User: The target is a BrnT family toxin: MAKRTKVQWGNETVDGLDLDFRTLREEWNEYETEDGSRIRVKLVVSEIIRTDRFDHQTDQPIYVVRSGNIVVVKAPDEIKEELRRRASGQ

The starting binder is: MVKLEGQNSFLNVADLDLTEEQYEEVIELYREVNKELYKKIVGIWDRVEIEGKFYKDKKTGEYKMDMTMTLIKGDKVETFKLIKKMKN

Folding the sequences together gives this model.
Amino acid sequence: MAKRTKVQWGNETVDGLDLDFRTLREEWNEYETEDGSRIRVKLVVSEIIRTDRFDHQTDQPIYVVRSGNIVVVKAPDEIKEELRRRASGQ
Amino acid sequence: MVKLEGQNSFLNVADLDLTEEQYEEVIELYREVNKELYKKIVGIWDRVEIEGKFYKDKKTGEYKMDMTMTLIKGDKVETFKLIKKMKN
């Protein structure tokens, strides 16, 4: 159920609708680095707000999308051991 | 010039051997925490930064999501901290 809300857009507070949404696709991106670490990143959207403003250049209403990344790192044991030792001042 | 999506949020998750179901719980909790933090924003800011960690507390054995939001406008800085537990 959409809710009326206020959100910052540029240097002003504008009115809009905090829209309900459902996830159609949201997968992990996975990377392996040259040091053998595995990195997983997932973009998570928390809010989608349709403002009452219209952007004539893109010919669409202005939406504010609030999102963030979840990052998981798995480093090789030998790297973790070496850096743990340095942090201990050995 | 102002950008619609210039707000940063990120979460570092410790290497905890979580199950798929537990990762889904982390994602939902992260979504809830972001929503709660954004509700605390009052006024106009140049920059909003949200960052945190998800880890197992060594003293209690509990999984925790420890998040910090920093609001920046010129020299003005405000900080909000939010910690949530997740069942393990």

All structures and binding outcomes here are computed, not measured.

The first round makes E25->R in binder helix 1, where the glutamate has no lasting target contact. Does it disrupt association?

Reply: No, predicted association is unaffected. Arginine also finds no steady partner, which probably explains why reversing the charge matters little. The starting binder remains the reference.

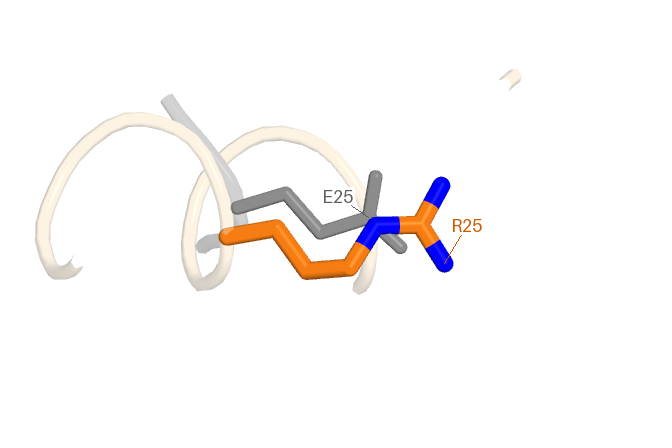
E25->R, with the old side chain gray and the new one orange; target residues, blue elsewhere, are too distant to appear. Only one of the repeated predictions is pictured each time, with dashes for its possible hydrogen bonds; the discussion ignores those that don't recur across predictions.

User: Binder L11, in strand 2, pairs its backbone with target N69 and V71 and rests against I70. Does L11->F help or hurt?

Reply: Neither, in the prediction. Phenylalanine only grazes target V71, and binder S9 loses its pairing with target N69. Binder M1 meanwhile reaches target W9, D55 and Q60, possibly compensating.

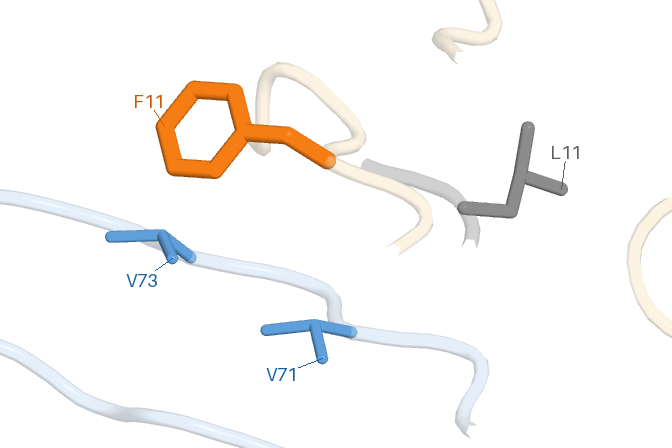
L11->F near target V71 and V73, with the old binder overlaid on the new pose.

User: Binder Y38, in helix 1, lies against target R66. How does binding fare with Y38->R?

Reply: Predicted binding is impaired, and no reliable arrangement of the complex emerges. Replacing an aromatic ring with a positive charge beside target R66 may cause repulsion.

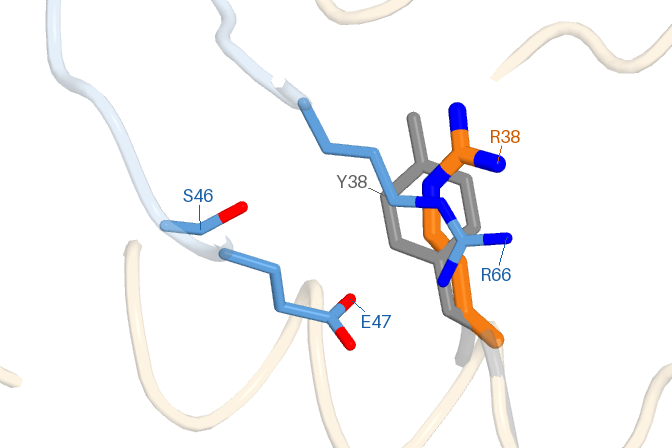
Y38->R near target S46, E47 and R66.

User: Next come L4->Y, K35->F and I44->E. Binder L4, in strand 1, has no steady partner, helix residue K35 touches target E47, and loop residue I44 sits against target Q8, N11, E12 and T13. Is binding lower or higher?

Reply: Lower, as modelled, with the binder's placement uncertain. Glutamate near target E12 could be unfavorable, but no single change can be blamed.

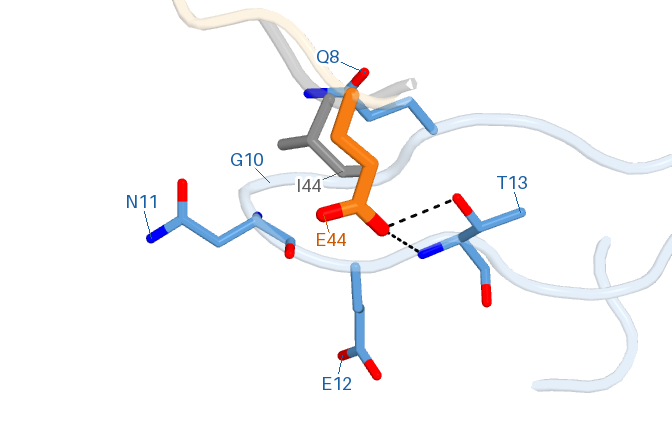
I44->E near target Q8, N11, E12 and T13.

User: Binder V2, in strand 1, makes no stable contact. Does V2->K disrupt association?

Reply: No, association is expected to be unaffected. Lysine merely brushes target W9 and G10, probably too lightly to matter.

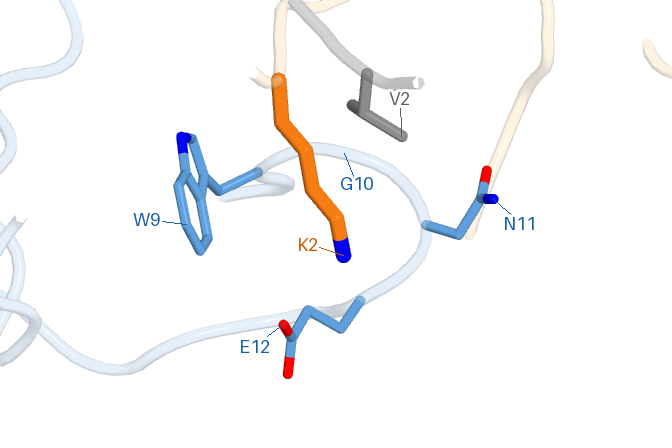
V2->K near target W9, G10, N11 and E12.

User: Binder L4 and E5 lack steady contacts, while L11 pairs with target N69 and V71 and touches I70. Do L4->I, E5->T and L11->V together help or hurt?

Reply: Neither, by prediction. Valine preserves leucine's contacts, isoleucine skims target Q60 and Y63, and threonine pairs its backbone with target Y63 and V65. These added contacts do not explain the level result.

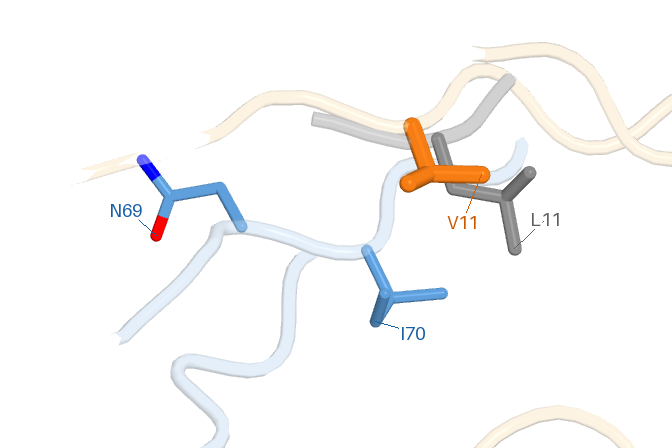
L11->V beside target N69 and I70.

User: What is the outcome of V2->T, again replacing the unengaged binder valine?

Reply: Unchanged binding is predicted. Threonine just reaches target G10 and binder L4 meets target Q8, apparently adding little. The starting binder is still the reference.

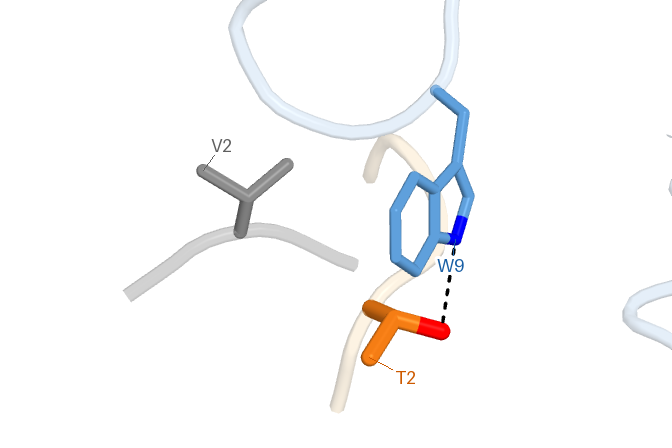
V2->T near target W9, with the old binder overlaid on the new pose.

User: Binder I44 nestles against target Q8, N11, E12 and T13. Is binding lower or higher after I44->R alone?

Reply: Predicted binding is lower. There is no dependable structure to inspect, but a long, charged side chain may fit this target turn poorly.

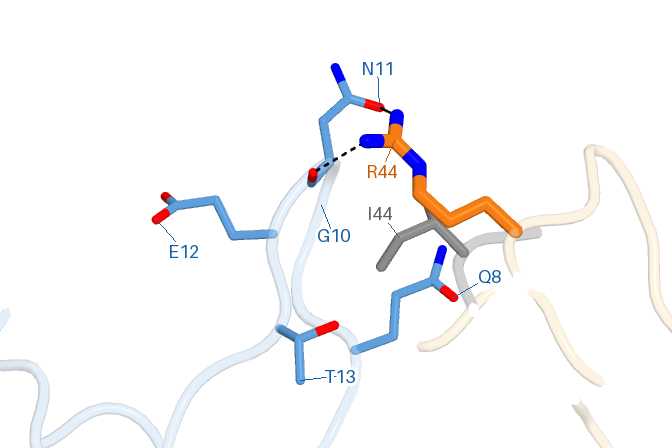
I44->R near target Q8, N11, E12 and T13.

User: Binder I27, in helix 1, presses against target K42, V44 and I70. Does I27->T disrupt association?

Reply: No, association is predicted to improve, and this becomes the reference. Threonine keeps those neighbors and hydrogen-bonds to target K42. Its methyl and hydroxyl groups plausibly suit a site mixing hydrophobic and charged residues. Elsewhere, binder M1 gains contact with target W9, D55 and Q60, which may contribute.

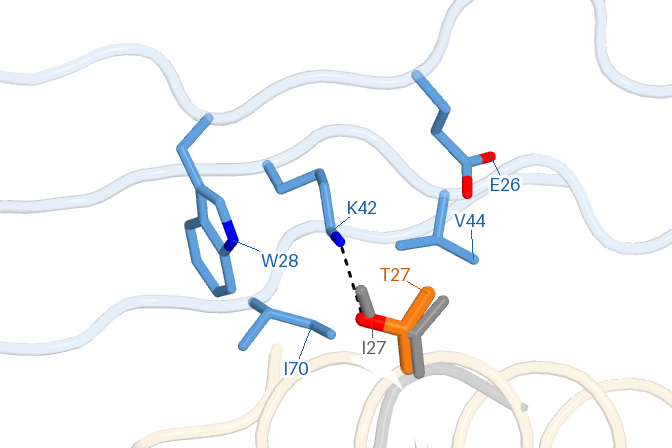
I27->T among target K42, V44 and I70.

User: Returning to binder Y38, which leans on target R66, does Y38->L help or hurt?

Reply: It hurts predicted binding. Leucine touches target E47 and R66, but binder E5 loses its pairing with target V65 and its salt bridge to R66. Since arginine also fares worse here, the tyrosine ring or hydroxyl seems valuable.

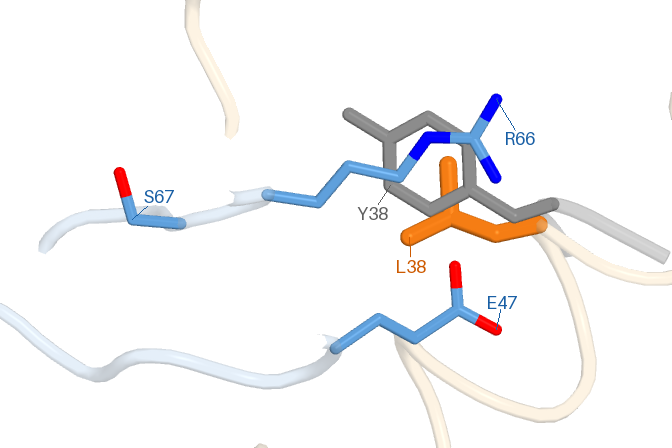
Y38->L near target E47, R66 and S67.

User: The next round combines M1->G, K3->Y and N34->L. In binder strand 1, M1 pairs with target P61 and Y63 and contacts W9, D55 and Q60, while K3 pairs with target Y63 and V65 and touches W9. Helix residue N34 grazes target S46 and G68. How does binding fare?

Reply: Computed binding improves, so all three join the reference. The backbone pairing survives, tyrosine lies against target W9 and I62, and leucine settles on target S46. Binder Y38 also gains a hydrogen bond to the target S67 backbone. Fuller packing may be responsible, though the changes cannot be credited separately.

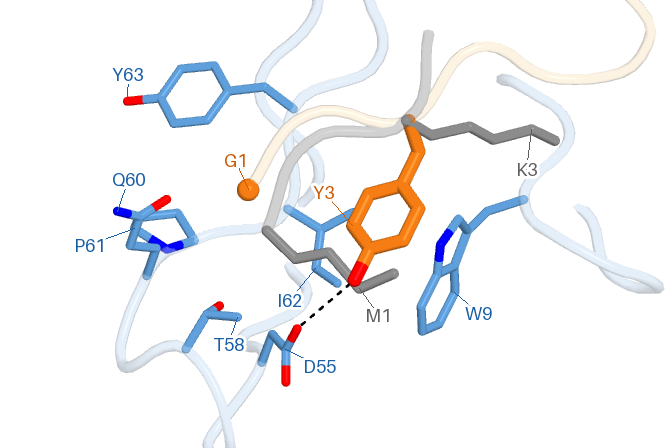
M1->G and K3->Y near target W9, P61, I62 and Y63.

User: Binder E5 now brushes target Q8, E20 in helix 1 forms a salt bridge with target R40, and L34 touches target S46. Is binding lower or higher after E5->R, E20->N and L34->V?

Reply: Far lower, in the prediction. Valine still meets target S46, but arginine has no steady partner and asparagine scarcely reaches target R40. Binder strand 1 also loses its pairing with target P61 and Y63. Both the lost salt bridge and the loosened strand could matter.

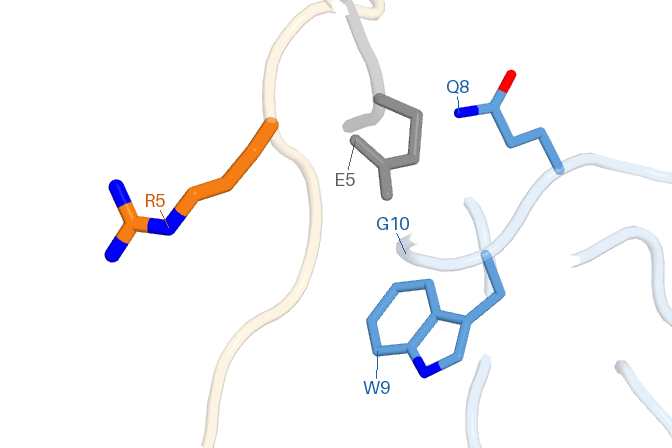
E5->R near target Q8, W9 and G10.

User: Binder K35 now rests on target S46. Does K35->R disrupt association?

Reply: No, modelled association is unaffected. Arginine adds a hydrogen bond to the target S46 backbone and contact with E47, yet either long, positive side chain seems adequate. The reference keeps lysine.

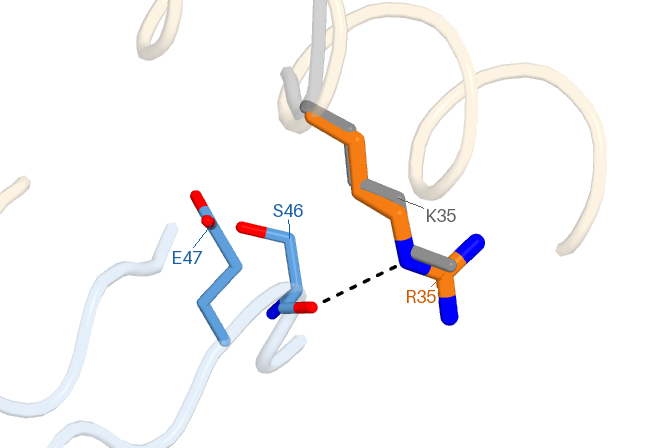
K35->R beside target S46 and E47.

User: Binder T27 hydrogen-bonds to target K42 and touches V44. Does T27->Y help or hurt?

Reply: It hurts predicted binding greatly, leaving no trustworthy placement. A site accepting isoleucine and preferring threonine probably lacks room for an aromatic ring.

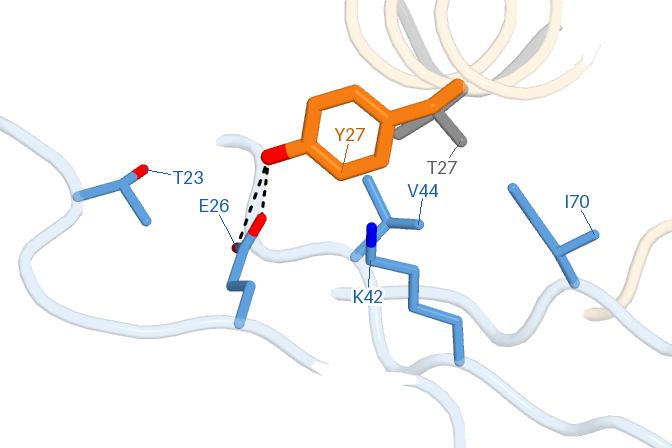
T27->Y near target E26, K42, V44 and I70.

User: Binder R31, in helix 1, forms a salt bridge with target E26, lies along V44 and S46, and hydrogen-bonds to the V45 backbone. What is the outcome of R31->S?

Reply: Impaired binding is predicted. Serine only skims target V44, V45 and S46. Short and neutral, it loses the salt bridge and hydrogen bond, which likely explains the decline.

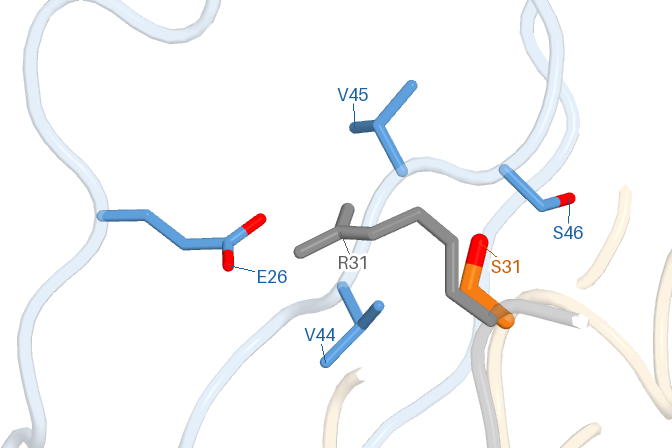
R31->S near target E26, V44, V45 and S46.

User: Binder Y23, in helix 1, contacts target W28 and V72. Is binding lower or higher after Y23->L?

Reply: Higher, as computed, making this the reference. Leucine retains only target W28, but binder S9, D15 and T27 gain contacts with target N69, K74 and I70, respectively. The smaller side chain may let its surroundings settle closer.

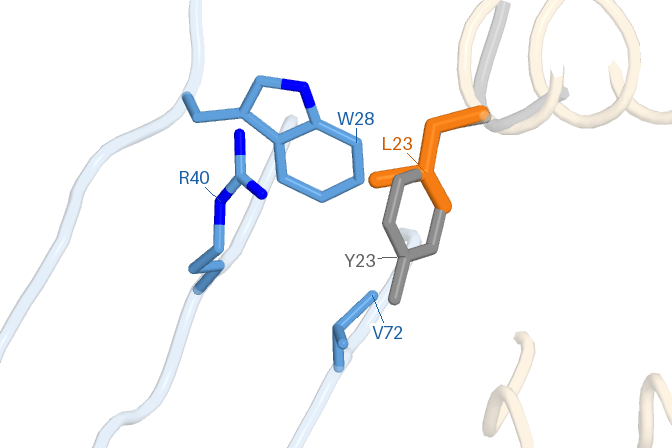
Y23->L near target W28, R40 and V72.

User: Binder I44 still meets target Q8, N11, E12 and T13. Does I44->V disrupt association?

Reply: No, predicted association is essentially the same. Valine loses only target T13, suggesting that a compact, branched hydrophobic residue suffices. The reference keeps isoleucine.

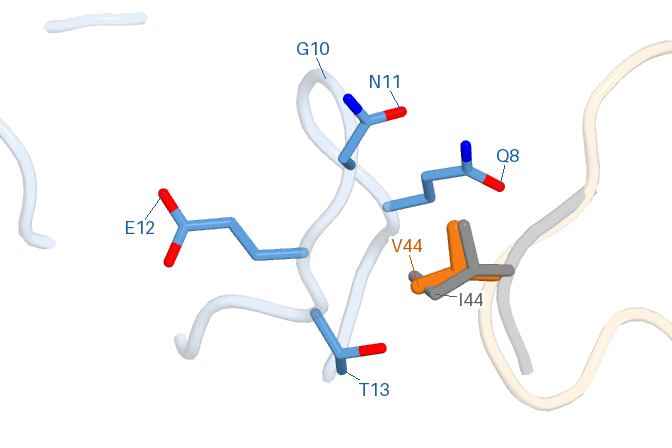
I44->V near target Q8, N11, E12 and T13.

User: Which design is best overall, and what does this target want?

Reply: The best carries M1->G, K3->Y, Y23->L, I27->T and N34->L, and is predicted to bind far better than the start: GVYLEGQNSFLNVADLDLTEEQLEEVTELYREVLKELYKKIVGIWDRVEIEGKFYKDKKTGEYKMDMTMTLIKGDKVETFKLIKKMKN

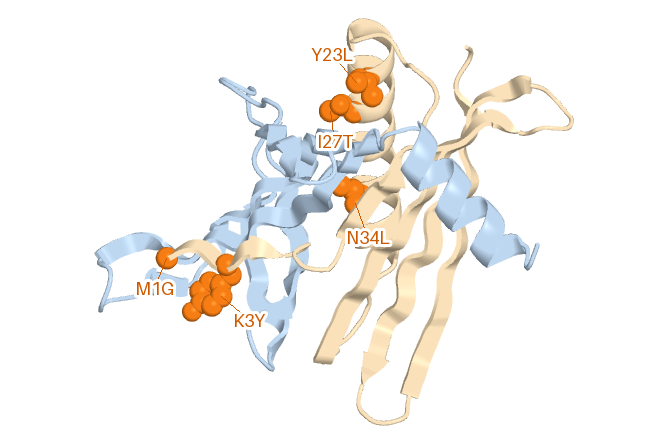
The final complex, with the target pale blue, the binder pale orange and changed side chains as orange spheres.

The predictions favor binder strands that pair backbones with the target: positions 1, 3 and 5 along target P61 to S67, and positions 9, 11 and 13 along target N69 to V71. Binder G1, Y3 and L34 are favored as a set.

On helix 1, they favor leucine at 23 against target W28, a small threonine at 27 beside target K42, arginine at 31 reaching target E26, and tyrosine at 38 against target R66. Binder E20 may be worth keeping opposite target R40, and loop position 44 suits isoleucine or valine.

They disfavor a bulky ring at binder position 27, a short neutral residue at 31, arginine or leucine at 38, and arginine, possibly also glutamate, at 44.